Designing a minibinder against a glycosyl-hydrolase 97 domain

The target was the C-terminal oligomerisation domain-containing protein of glycosyl-hydrolase family 97 from a Bacteroidota bacterium, possibly just one domain of it. Its site combined helices, strands and loops, with hydrophobic side chains among polar and charged ones. The binder had 63 residues and met the site with two helices. Every structure and binding outcome here was computed, and none was measured.

Target sequence: MDYTPGGYSNNTYDHLTTYGFELALTVILETGIMHHADTPGQTLGLPPYAVDFLKNVPVVWEETKFLAGYPGKDVVIARKNGKRWYIAGVNGENMEKELSIDLARLGTVPANIVLIIDGDGPRDLQSTEISPVDGKLNIRLQPYGGFTGSWE

Starting binder: NARKEFRLAMRIFSGLMKMLAKSDDEDEDVREALWFLAEIVFKIAEKILKEEMEEEKEEKKKQ

Mutations always refer to the binder, and target residues are labelled as such. Each design was compared with its parent, the best design up to that point.

Design 1. I48L was predicted to strengthen binding. In helix 2, I48 had no lasting contact, whereas leucine reached target L16, probably because its branch point lies farther from the backbone. Binder E51 also gained a hydrogen bond to target H15. This design became the parent.

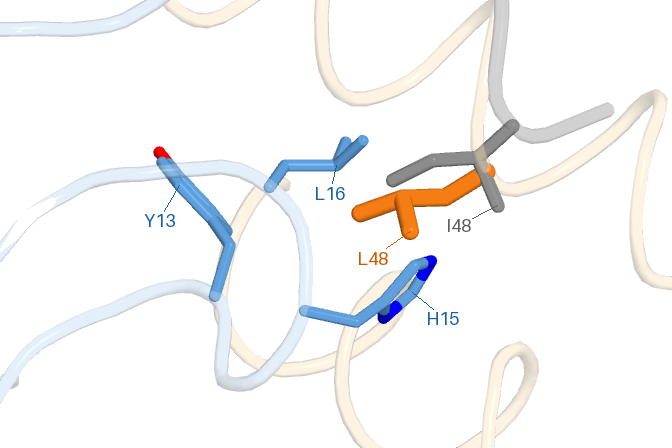
I48L beside target Y13, H15 and L16, with the old side chain gray, the new one orange and target residues blue. Each close-up shows one of several predicted models, with close polar atoms joined by dashes; only those that persist from model to model count as bonds in the text.

Design 2. With L8S, A33E, L37A and K47E, the modelled hold loosened greatly, and no reliable pose emerged. In the parent, L37 lay against target L25, I28 and L29, and K47 against target L16 and Y144. A33 grazed target F66, V75 and I77, a greasy setting that may have suited glutamate poorly. No single mutation could be blamed.

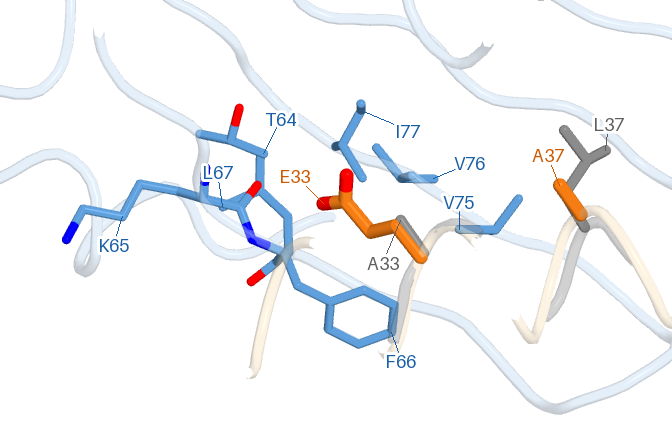
L37A and A33E laid onto the earlier design's pose, near target F66, V75 and I77.

Design 3. Computationally, the binder carrying A9G, E39Y, V41M and K47Y compared very unfavorably with the parent and could not be placed with confidence. A9 and V41 had made no stable contacts, while E39 had rested on target P71. Glycine may have destabilized helix 1, or the tyrosines may have fitted poorly.

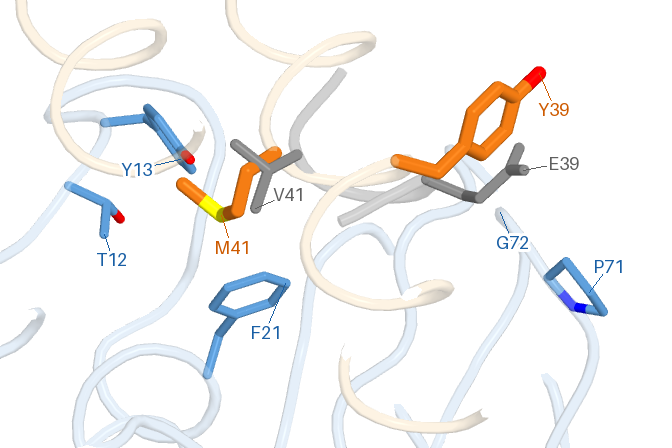
E39Y and V41M laid onto the earlier design's pose, with target Y13, F21, P71 and G72.

Design 4. For E5R with L37A, the prediction was a large loss of affinity, with no dependable pose. In helix 1, E5 had hydrogen-bonded to target H15 and the backbone of target D14 and H15. Arginine would remove the acceptor group, while alanine would shrink the hydrophobic contact at 37.

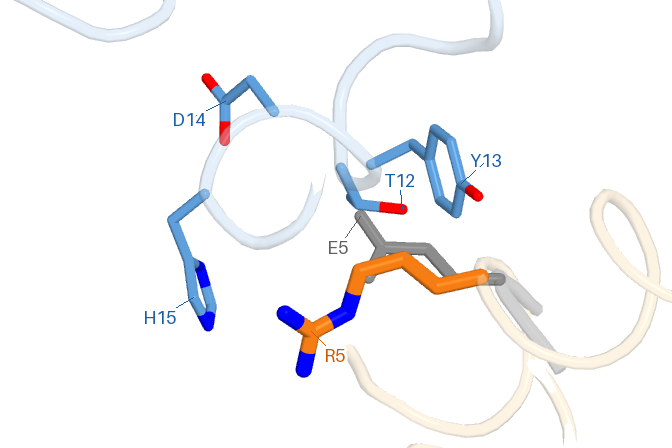
E5R with target Y13, D14 and H15.

Design 5. When D27Y, D29G, L37S and K47R were applied, predicted binding fell steeply and the pose became uncertain. D29 had lain along target T64, K65 and F66 and formed a salt bridge with target R105, which glycine could not supply. Serine also put a polar group at the hydrophobic position 37, so several causes were plausible.

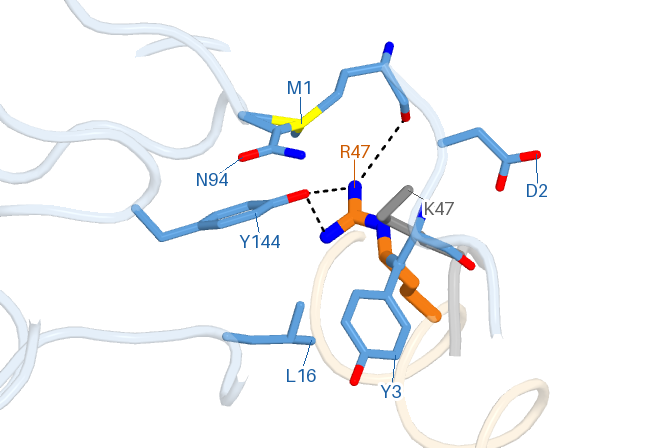
K47R near target Y3, L16 and Y144.

Design 6. A9M with F36Q gave weaker predicted binding. F36 had nestled among target F66, G69, Y70, P71 and V75. Glutamine lost target G69 and Y70 and probably suited this nonpolar patch less well. M9 only brushed target T17, and the hydrogen bonds from binder E5 and E51 to target H15 disappeared.

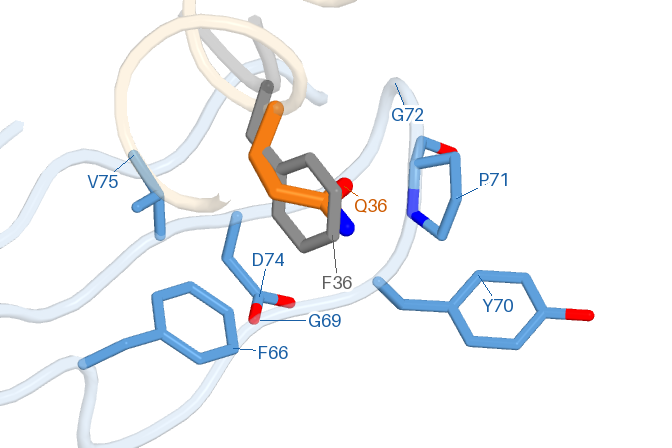
F36Q among target F66, G69, Y70, P71 and V75.

Design 7. With N1S, the modelled hold stayed about the same. Neither side chain at the binder's tip made lasting contact with the target, so the parent was kept.

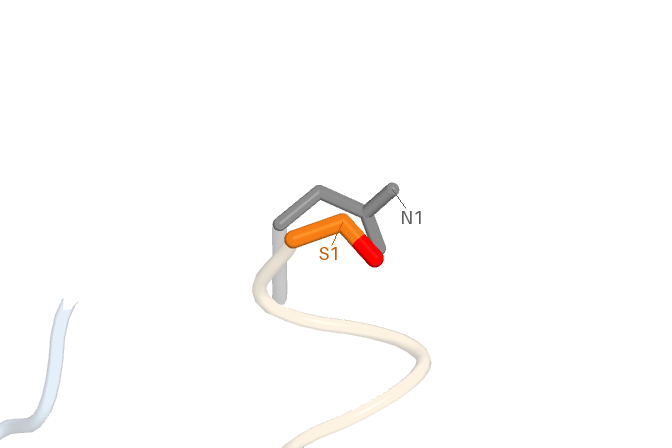
N1S, with no target residue near enough to be drawn.

Design 8. Computationally, the binder carrying M19Q and E32I compared favorably with the parent. Q19 stayed against target E30 but lost methionine's contact with target I33, while I32, like glutamate, lay on target F66. A polar amide beside an acid and a hydrocarbon beside a ring were plausible matches, but no new contact explained the gain. Both mutations were carried forward.

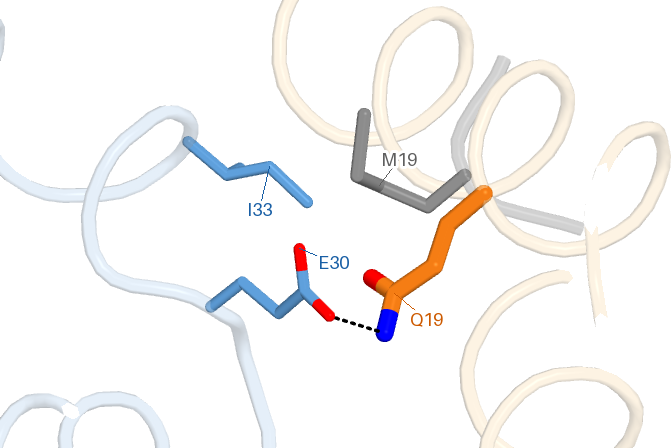
M19Q beside target E30 and I33.

Design 9. For K4A, L8F, A9Y and I44V, the prediction was a gain of affinity. Where A9 had been idle, tyrosine lay against target T17 and F21 and hydrogen-bonded to target T17. Position 8 switched from target Y8 to target Y3, V44 added target T17 while keeping target Y144, and position 4 remained unengaged. Binder E5 gained hydrogen bonds to target Y13 and the target L16 backbone. Y9 offered an attractive explanation but was never tested alone. All four mutations entered the new parent.

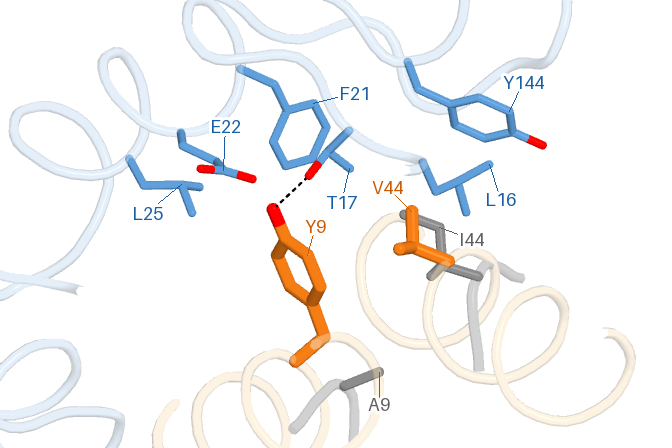
I44V and A9Y near target T17, F21 and Y144.

Design 10. When N1S and I32R were applied, predicted binding stayed flat. S1 formed hydrogen bonds with target D2, and R32 kept the contact with target F66, perhaps through its aliphatic stem. The added contacts brought no evident benefit, and the parent stood.

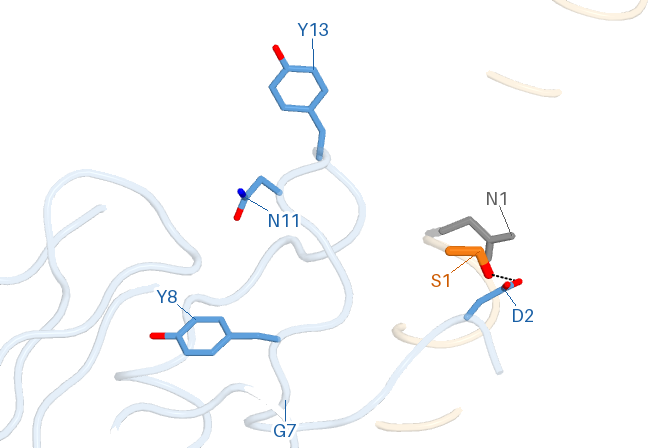
N1S near target D2, Y8 and Y13.

Design 11. A2L with F36I was predicted to make little difference. L2 only skimmed target Y13, against which alanine had rested. I36 reached the same target residues as phenylalanine, suggesting that this patch did not require an aromatic ring.

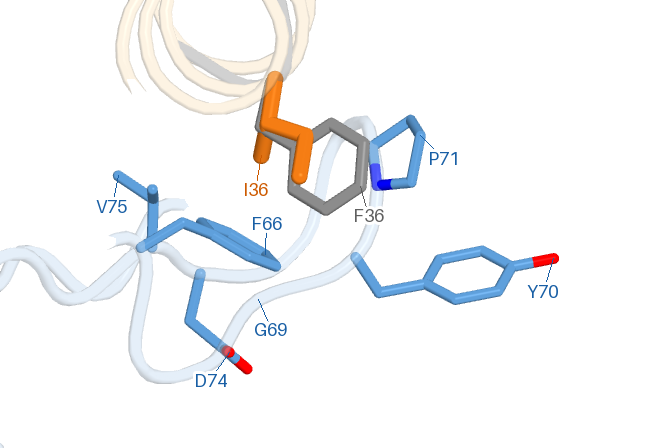
F36I among target F66, Y70, P71 and V75.

Design 12. With N1Y, A2Y, Y9R and D29Y, the modelled hold loosened sharply, leaving no trustworthy pose. The mutations removed both the ring that had met target T17 and F21 and the acid that had paired with target R105. Either loss, or the added bulk at the binder's tip, could have mattered.

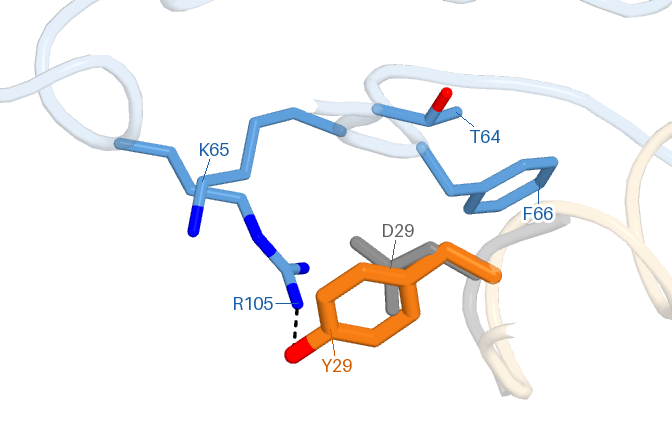
D29Y with target T64, K65, F66 and R105.

Design 13. Computationally, the binder carrying E5L and E39Y bound far less favorably than the parent. E5 had hydrogen-bonded to target Y13 and T17 and the backbone of target L16 and T17, whereas leucine merely lay against target H15. Binder Y9 also lost target F21. Y39 kept target P71 and added target G72, so the lost polar network seemed the likelier cause, though E39Y was not cleared.

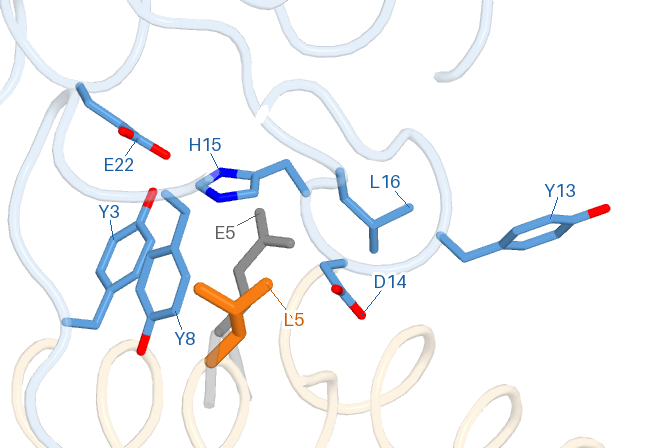
E5L near target Y13, H15, L16 and E22.

Design 14. For F8Y, F36L, L37A and E51L, the prediction was essentially unchanged affinity. L36 preserved phenylalanine's contacts, Y8 moved to target H35, and L51 made only glancing contact. A37 gave up most of leucine's packing, perhaps offset as binder A33 reached target I77 and binder Q19 hydrogen-bonded to the target E30 backbone. L37A was thus tolerable here, which cast suspicion on its companions in designs 2 and 4, although their parent differed.

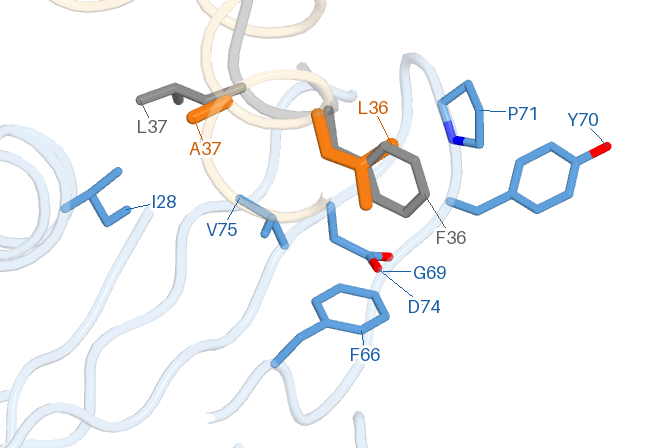
F36L and L37A near target I28, F66, P71 and V75.

Design 15. When E5P, I12H, K43S and E51N were applied, predicted binding dropped steeply. Proline lost the hydrogen bonds of E5. H12 no longer met target L29, I33 and A37, S43 lost lysine's hydrogen bond to the target G72 backbone, and N51 touched nothing consistently. Both helices lost contacts, so the cause could not be singled out.

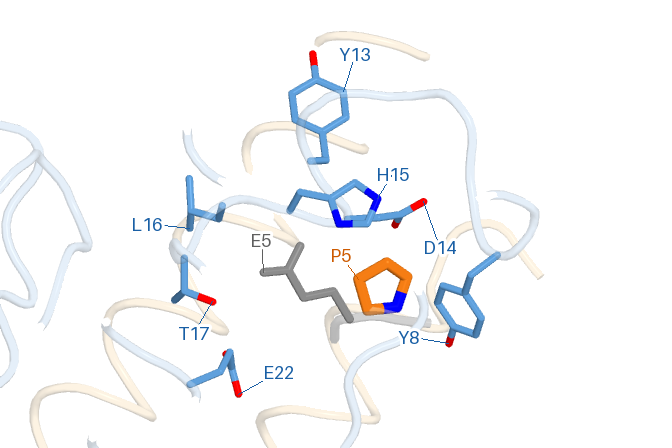
E5P near target Y13, D14, H15 and T17.

Design 16. A2L alone left predicted binding about the same. Position 2 lost its contact with target Y13, and binder E5 lost its hydrogen bond to that tyrosine, suggesting that neither was essential.

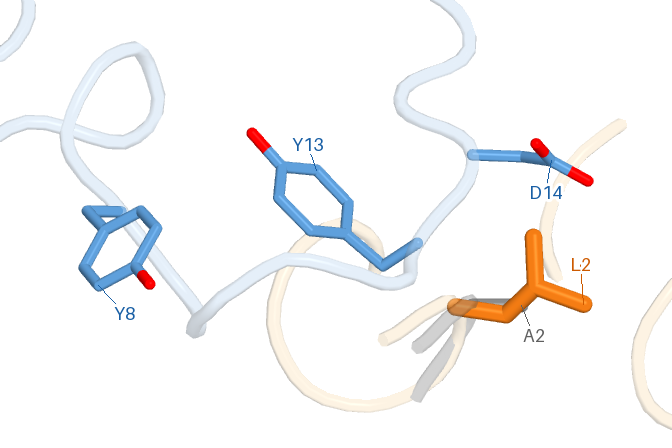
A2L near target Y8, Y13 and D14.

Design 17. With A2F and D29W, the modelled hold loosened. F2 shifted to target D14. W29 kept target F66 but lost the hydrogen bond to its backbone and the salt bridge with target R105. Bulk apparently could not replace these polar interactions, though A2F may have contributed.

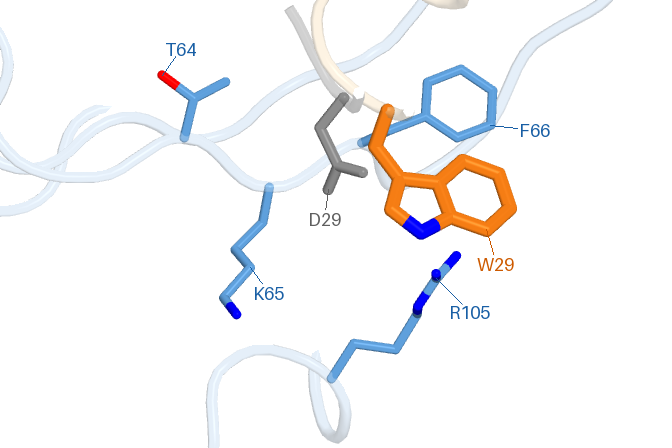
D29W beside target T64, K65, F66 and R105.

The best overall was design 9, carrying K4A, L8F, A9Y, M19Q, E32I, I44V and I48L. It was predicted to bind far better than the start, with a confidently modelled interface.

Final binder: NARAEFRFYMRIFSGLMKQLAKSDDEDEDVRIALWFLAEIVFKVAEKLLKEEMEEEKEEKKKQ

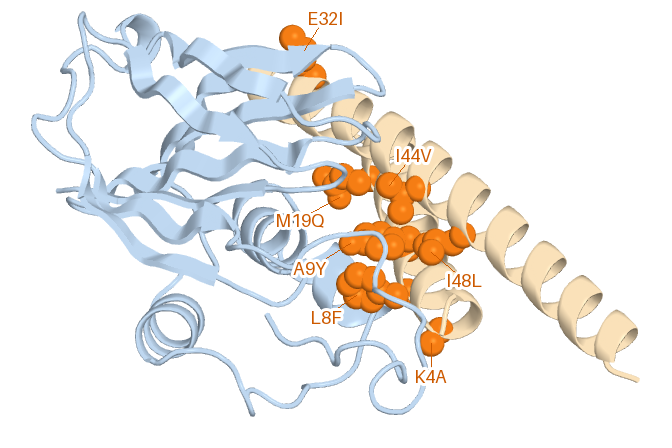
The final complex, with the target pale blue, the binder pale orange and side chains that differ from the start as orange spheres.

The predictions favored a hydrophobic centre flanked by polar anchors. Binder position 36 suited phenylalanine, isoleucine or leucine against target F66, P71 and V75. Binder I12, L16, L37 and I40 supplied further nonpolar contact, although 37 could shrink in one setting. Leucine at 48, reaching target L16, was the only individually demonstrated gain, while tyrosine at 9 belonged to a favorable group. The apparent anchors were binder E5, hydrogen-bonding to the target loop around T17, and binder D29, paired with target R105. Positions 1, 2 and 32 allowed some variation.

The predictions argued against replacing either anchoring acid or putting glutamine at 36. Every design that altered binder I12, E39, K43 or K47 also fared badly, but all these warnings came from combined mutations and remained tentative.